# Substitutions in a minibinder against ribosomal protein uL5

The target is large ribosomal subunit protein uL5 from Adineta steineri.

Target sequence: MVTLKKLSLNICVGESGDRLTRASKILEELTGQKPSVGHAQRTIRSFGIQRNEEISVFCSVRNTLANDLLERALRIKEYRLPSKCFSEEGTFCFGIDEHIDLDGMKYDPNIGIFGMNFVVICGKSGTDNRVTKEEAILWFQNTFNGIVMKTNK

Starting binder sequence: QSRLYLITLLPILDEFREYFSEEEYDRMLEEFIEYYLSEGGPDFNSYSEMMDYVMDFYNDFRRRR

Computed backbone of the complex, before any changes:
């Protein structure tokens, strides 16, 4: 049986300082947990990115909180995701442009508005934790009455 | 700006790090950066477009491996 194993929330800011602090407050308000700071893992000189530069904040949630946040985020997507969002490992990803679209969040001019990414990691109970893309799609469709859109190319 | 887009897209790939050796993951990152550059550093109008872009790359990379 496929279940929600973990939901990762990430706000990429691209710089340290005040914006990073404000993004951290958003994740803390959403999750009730203190988020972690993400660091650039590589120097990419052509884009001015230095290794260990603080560029994002992230938080992983599980169980009831993860299910609640996922439902709130999927409501923004109108429960519609393209099939390309699903990986062969049964993980699926999507983003929202404005955190204030999440139910329960309010605009605060001192914080501003941030986009964010959601990474949904599915798993199975027992010793075999492997989930396929098809199983994750079916889980999304059955659990949320979700629609998987075919990608036109 | 291309820097902000790239900084946004790379952490998404990090969620898949556990499925690769360190060398394979480094190669994936290098290939993604070149993939982005070869298209002239495309712009995006939404987080949905950015997620679609990185997931297209990841799924293609994964299929080849």

All structures and outcomes here come from computation, and none reflects a measured affinity.

1. Predicted affinity for the Y47N variant goes up. In the binder's third helix, Tyr47 lies across target residues Gly95 to Asp97 and Gly115 to Asn117. Asparagine covers less surface, but keeps the backbone hydrogen bond to Asp97 and adds hydrogen bonds to Asn117 and the Ile96 backbone. A compact amide seems to suit this exposed stretch of main chain better than a ring. This variant becomes the template.

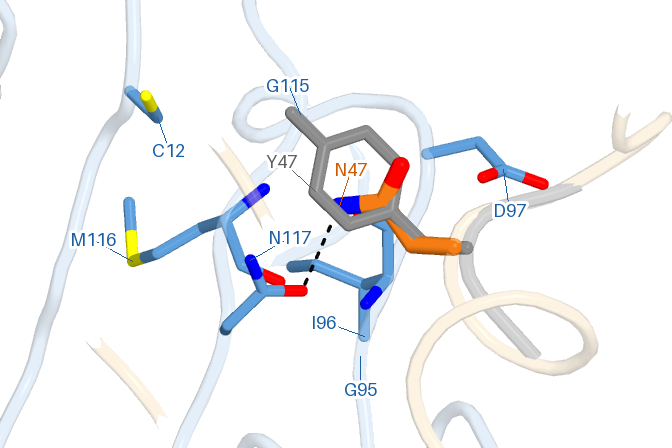
Y47N beside target Gly95, Ile96, Asp97 and Asn117, with the old side chain gray, the new one orange and target residues blue. Here and below, any dashes link polar atoms that lie close in one sampled model; the description keeps to bonds found in a majority of the models.

2. Set against the template, E30L is predicted to match it. Glu30, in the second helix, trades its salt bridge with target Arg42 for a nonpolar contact with the same residue. Either the exposed ion pair is worth little or leucine makes up for it. Glu30 stays.

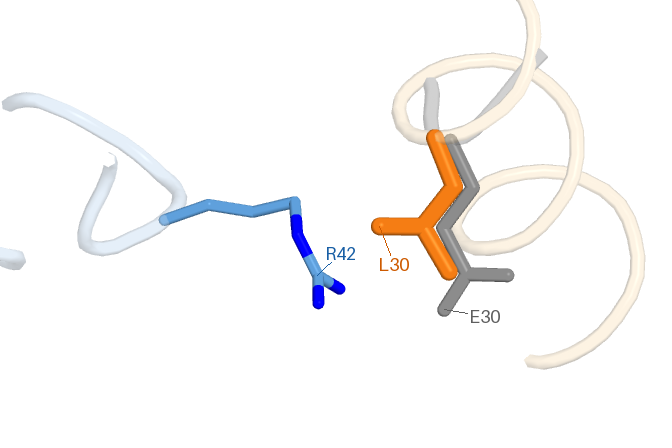
E30L beside target Arg42.

3. P11T is likely a large improvement. Pro11, in the first helix, only grazes target Asn10 and Ile55 in the template, whereas threonine rests against Cys12. That seems little for such a gain, especially as a few contacts fade elsewhere. Replacing proline also restores a backbone NH, which may let the helix sit better against the target's strands. Thr11 is carried forward.

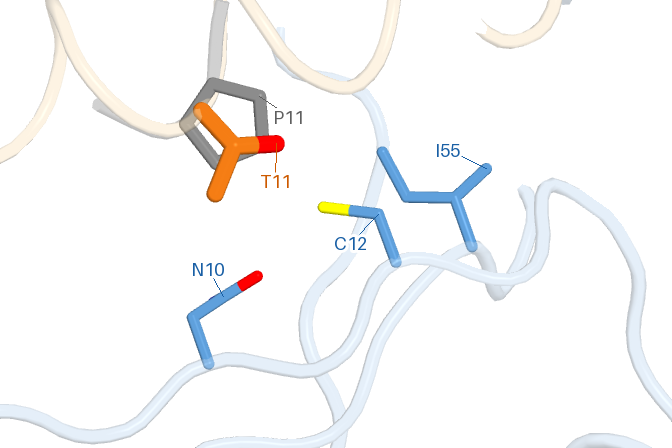
P11T with target Asn10, Cys12 and Ile55.

4. The way I read the prediction, I7L with T8S is a non-event for binding. In the first helix, Leu7 keeps isoleucine's contacts with target Ile49 and Ile55 and also reaches Gly14, while Ser8 still touches Cys12 despite losing a methyl group. Small gains and losses elsewhere may cancel. Neither substitution is kept.

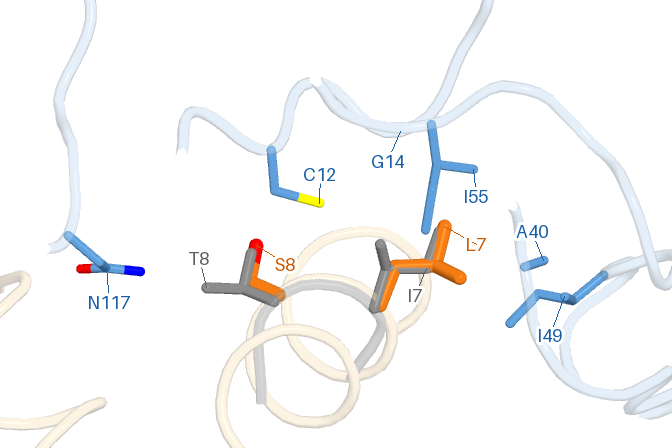
I7L and T8S with target Cys12, Gly14, Ile49 and Ile55.

5. With L4E and Y19F, affinity for the target will probably fall sharply. Both are in the first helix. Leu4 gives up a hydrophobic contact with target Val13, and glutamate pairs with target Arg19 instead. The binder's Phe19 still meets Glu89, but without a hydroxyl, and Thr11 comes off Cys12. The new salt bridge does not rescue the pair, though I cannot say which substitution does the damage. Both are dropped.

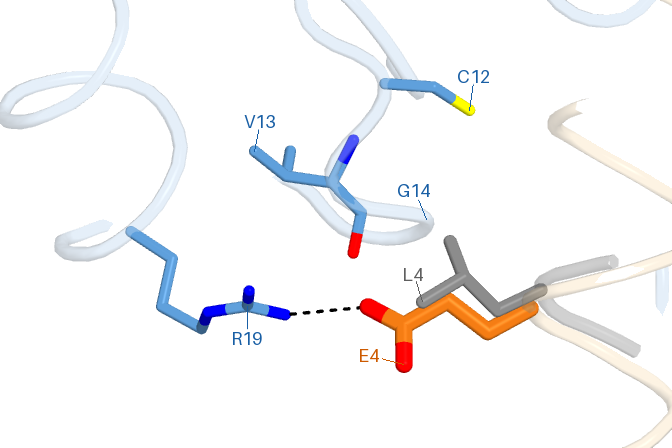
L4E with target Val13 and Arg19.

6. Predicted affinity for the E30Y, D52W variant stays about the same. Glu30 now only brushes target Arg42, and tyrosine does no more. In the third helix, Trp52 keeps aspartate's contact with target Lys84 and extends to Pro82. The extra aromatic bulk brings no evident return, so the template stands.

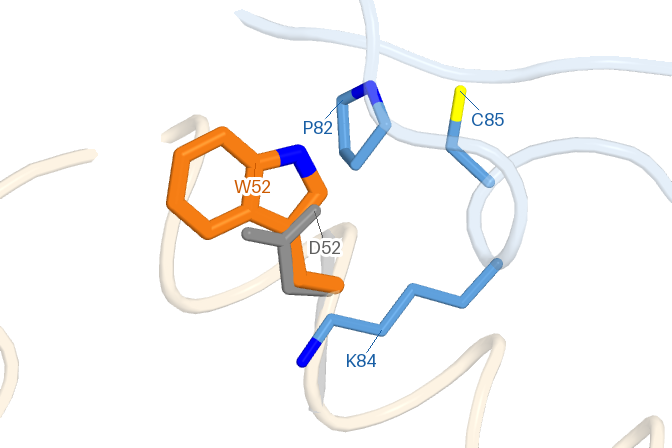
D52W with target Pro82 and Lys84.

7. On its own, T8S is predicted to underperform the template. Serine still touches target Cys12, but the binder's Met55 loses Cys93 and Asn59 loses its hydrogen bond to the Phe86 backbone. Threonine's methyl may help seat the binder as a whole. Since the pair in variant 4 breaks even, Leu7 may be compensating there. Thr8 stays.

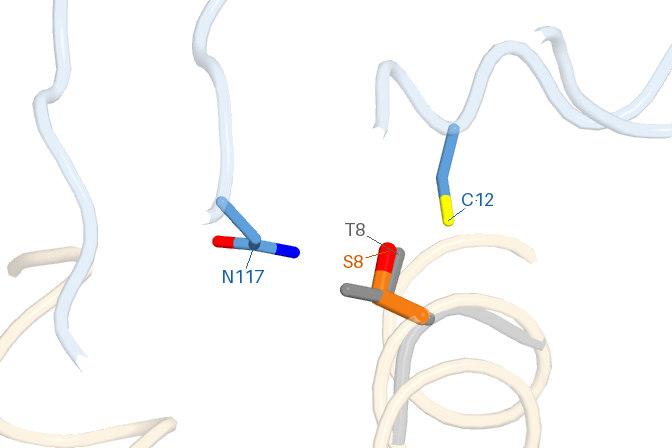
T8S with target Cys12 and Asn117.

8. Y19F with N59F is likely a major setback. Asn59, in the third helix, hydrogen bonds to the backbone of target Lys84 and Phe86. Phenylalanine lies against those residues and Ser87, but cannot satisfy their polar groups. Phe19 again keeps its contact with Glu89. The lost hydrogen bonds are a plausible cause, but Y19F also appears in variant 5 and remains a suspect. Neither is kept.

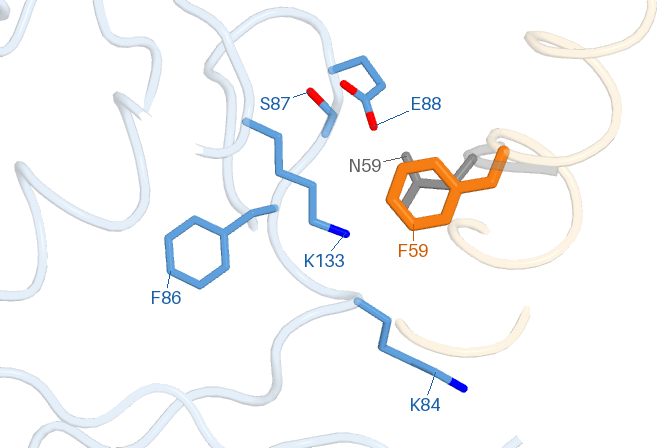
N59F with target Lys84, Phe86 and Ser87.

9. As I see it, Y36M is a large predicted loss for binding. Tyr36, in the second helix, sits against target Phe47, and methionine finds no lasting contact there. The binder's Arg3 also loses its grip on both the ring and the backbone of Phe47. I infer that the tyrosine holds together a small cluster that a flexible chain cannot. Tyr36 stays.

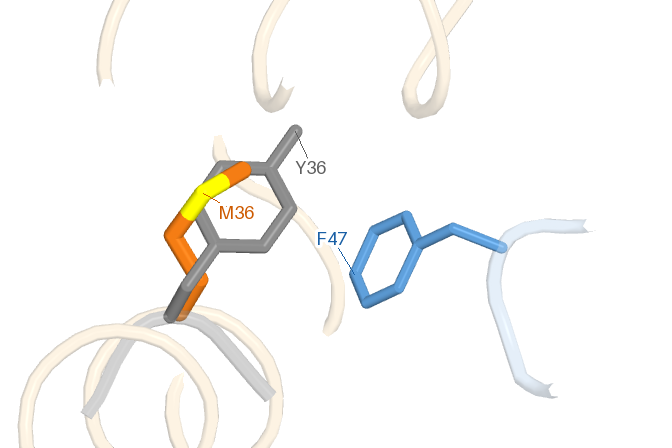
Y36M beside target Phe47.

10. Given L29I and R62K, affinity will probably increase. Ile29, in the second helix, lies against target Arg42 just as leucine does. Lys62, near the end of the third helix, preserves arginine's salt bridge with target Glu89. The contacts do not explain the gain, and neither substitution is tested alone. Both enter the template.

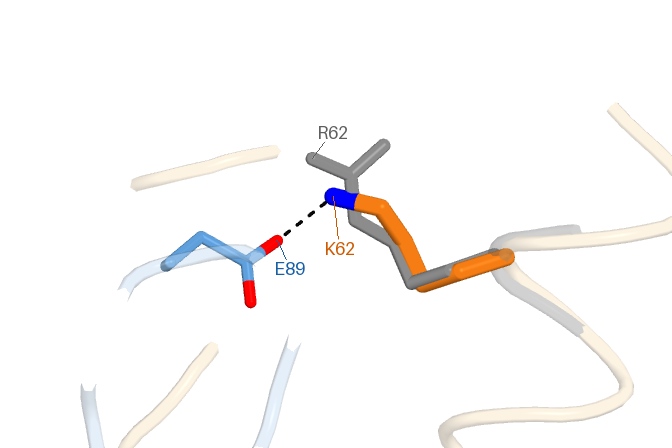
R62K beside target Glu89.

11. Predicted affinity for the Y19E, N47H variant goes down steeply. Glu19 puts a negative charge next to target Glu89, and the binder's Tyr58 loses its hydrogen bond to that residue. His47 keeps the backbone bond to Asp97 but lacks asparagine's bond to the Ile96 backbone. Charge repulsion and lost hydrogen bonding could each contribute. The template is unchanged.

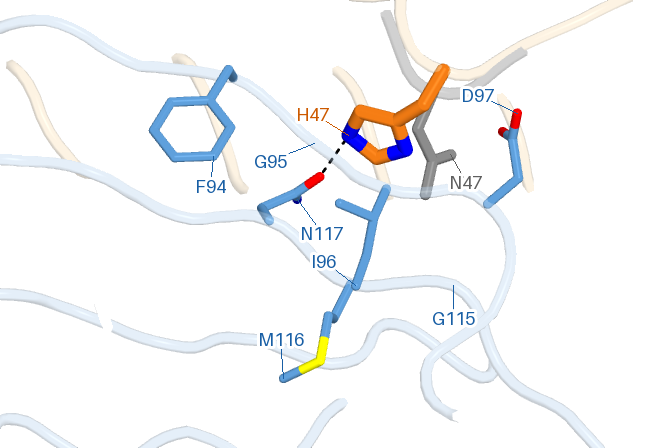
N47H with target Gly95, Ile96 and Asp97.

12. The pair R3K and D56G is expected to fall short of the template. Arg3, in the first helix, hydrogen bonds to the backbone of target Gly14, Phe47 and Gly48, lies against Phe47 and Ile49, and pairs with Glu53. Lysine keeps most of this but loses Phe47 altogether, perhaps for want of the broad guanidinium group. Asp56, in the third helix, hardly reaches target Lys84, so glycine removes little contact. Both are discarded.

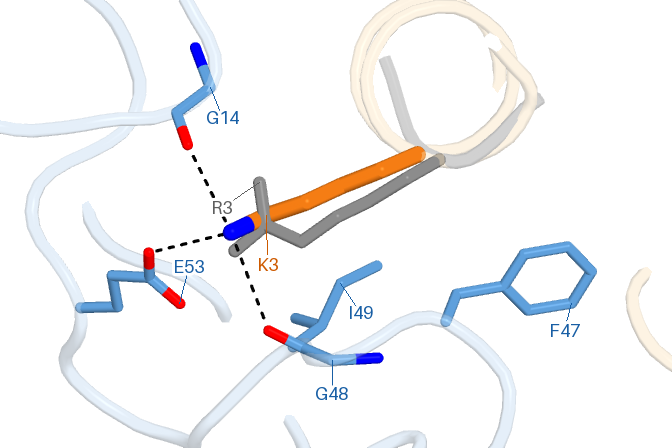
R3K with target Gly14, Phe47, Gly48, Ile49 and Glu53.

13. D26W is likely a setback. Asp26, in the second helix, only skims target Arg42. Tryptophan covers both Gln41 and Arg42, and new polar contacts form nearby, but the binder's Ile29 loses Arg42 and Met51 loses Cys93. The indole may be displacing better packing. Asp26 stays.

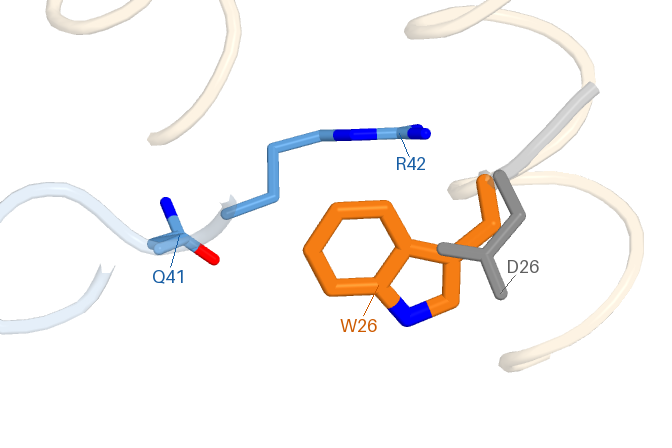
D26W with target Gln41 and Arg42.

14. To my eye, I7L with D52E is a predicted gain for binding. Leu7 again adds target Gly14 to its contacts with Ile49 and Ile55. The longer Glu52 reaches Pro82 as well as Lys84 while keeping a negative charge near the lysine. Tryptophan makes the same contacts in variant 6 without evident benefit, so reach alone is probably not enough. Variants 4 and 7 hint that Leu7 helps, but the credit cannot be divided. Both are carried forward.

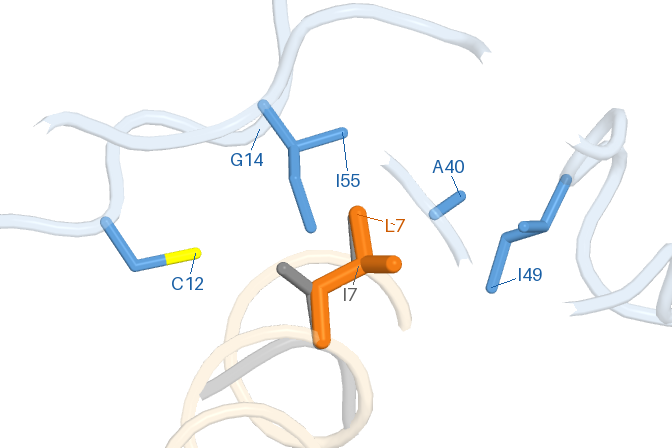
I7L with target Gly14, Ile49 and Ile55.

15. With E15V and I29Q, affinity will probably decrease. In the first helix, Val15 keeps glutamate's contact with target Val119 but cannot hydrogen bond to Ser8. Gln29 stays against Arg42 and adds a hydrogen bond to it. Meanwhile the binder's Thr11 loses Cys12 and Phe16 loses Cys93, suggesting a looser fit on the target's strands that either substitution could cause. Neither is kept.

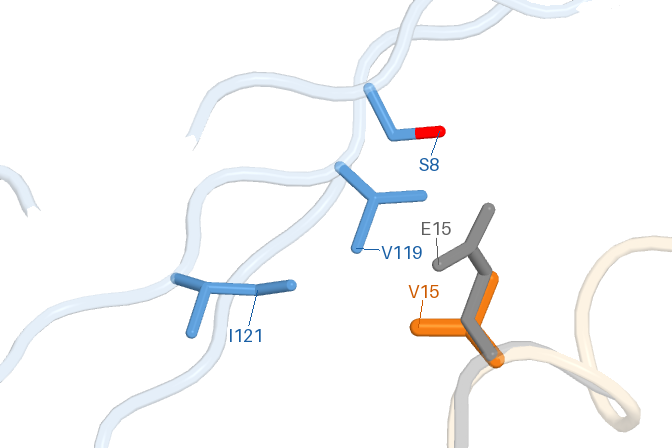
E15V with target Ser8, Val119 and Ile121.

16. Predicted affinity for the D56G variant is essentially unchanged. Asp56 is only at the fringe of target Lys84 and Lys153, and glycine remains marginally near Lys84. The side chain looks dispensable, which points to R3K as the likelier cause of the loss in variant 12, although the template has since changed. Asp56 is retained.

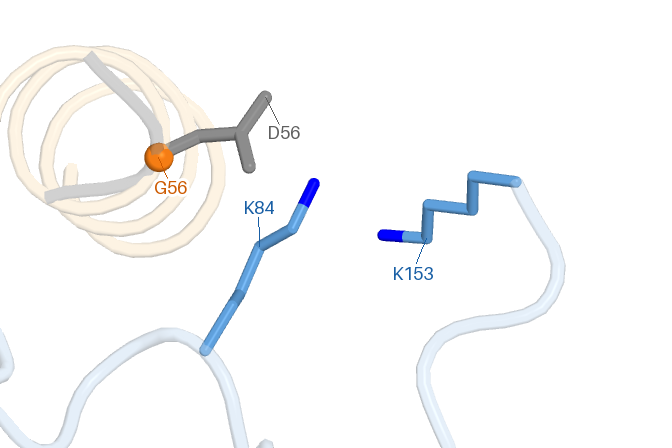
D56G with target Lys84 and Lys153.

17. Against the template, Y36A is predicted to do far worse. Alanine is too short to reach target Phe47. The binder's Ser2 and Pro42 move against that ring, but evidently do not replace the tyrosine, and Thr11 loses Cys12. Together with the methionine result, this argues for an aromatic ring at position 36. The substitution is rejected.

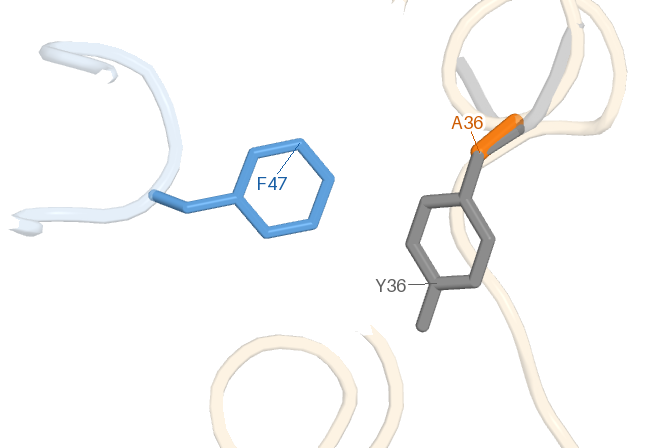
Y36A beside target Phe47.

The best design is variant 14, which carries I7L, P11T, L29I, Y47N, D52E and R62K. It is predicted to bind far better than the starting design, and its interface is modelled with confidence.

Final binder sequence: QSRLYLLTLLTILDEFREYFSEEEYDRMIEEFIEYYLSEGGPDFNSNSEMMEYVMDFYNDFKRRR

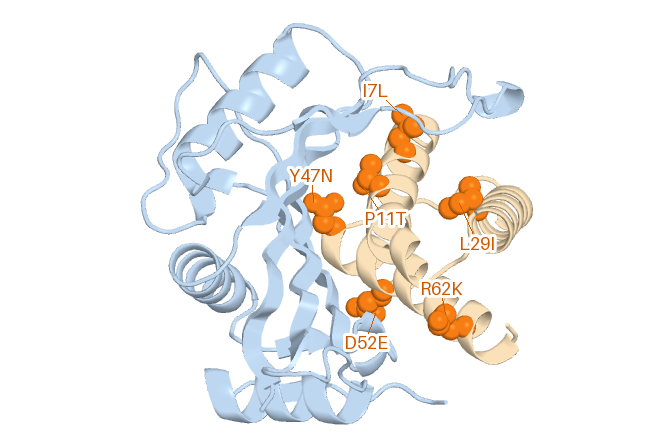
The final complex, with the target pale blue, the binder pale orange and side chains that differ from the start as orange spheres.

The predictions favor a binder that encloses target Phe47, with the ring of Tyr36 supported by Leu6, Leu37 and Arg3. Arginine appears preferable to lysine at position 3, where it also ties the neighboring target backbone to Glu53. Along the first helix, they favor threonines at 8 and 11 against target Cys12, with Leu4 and Leu7 supplying hydrophobic contact. Phe16, Met51 and Met55 cover the area around target Cys93, though they are never varied.

Where the target offers backbone, the models favor small amides: Asn47 at Ile96 and, less certainly, Asn59 at Lys84 and Phe86. Around target Glu89, the best design presents Tyr19, Tyr58 and Lys62, and it places Glu15 by Ser8 and Glu52 by Lys84. Positions 30 and 56 look tolerant.

The predictions argue against proline at 11, serine at 8, tryptophan at 26 and loss of the ring at 36. Acids at 4 or 19, removal of the Tyr19 hydroxyl, histidine at 47, phenylalanine at 59, valine at 15 and glutamine at 29 are also suspect, although each is seen only alongside another substitution.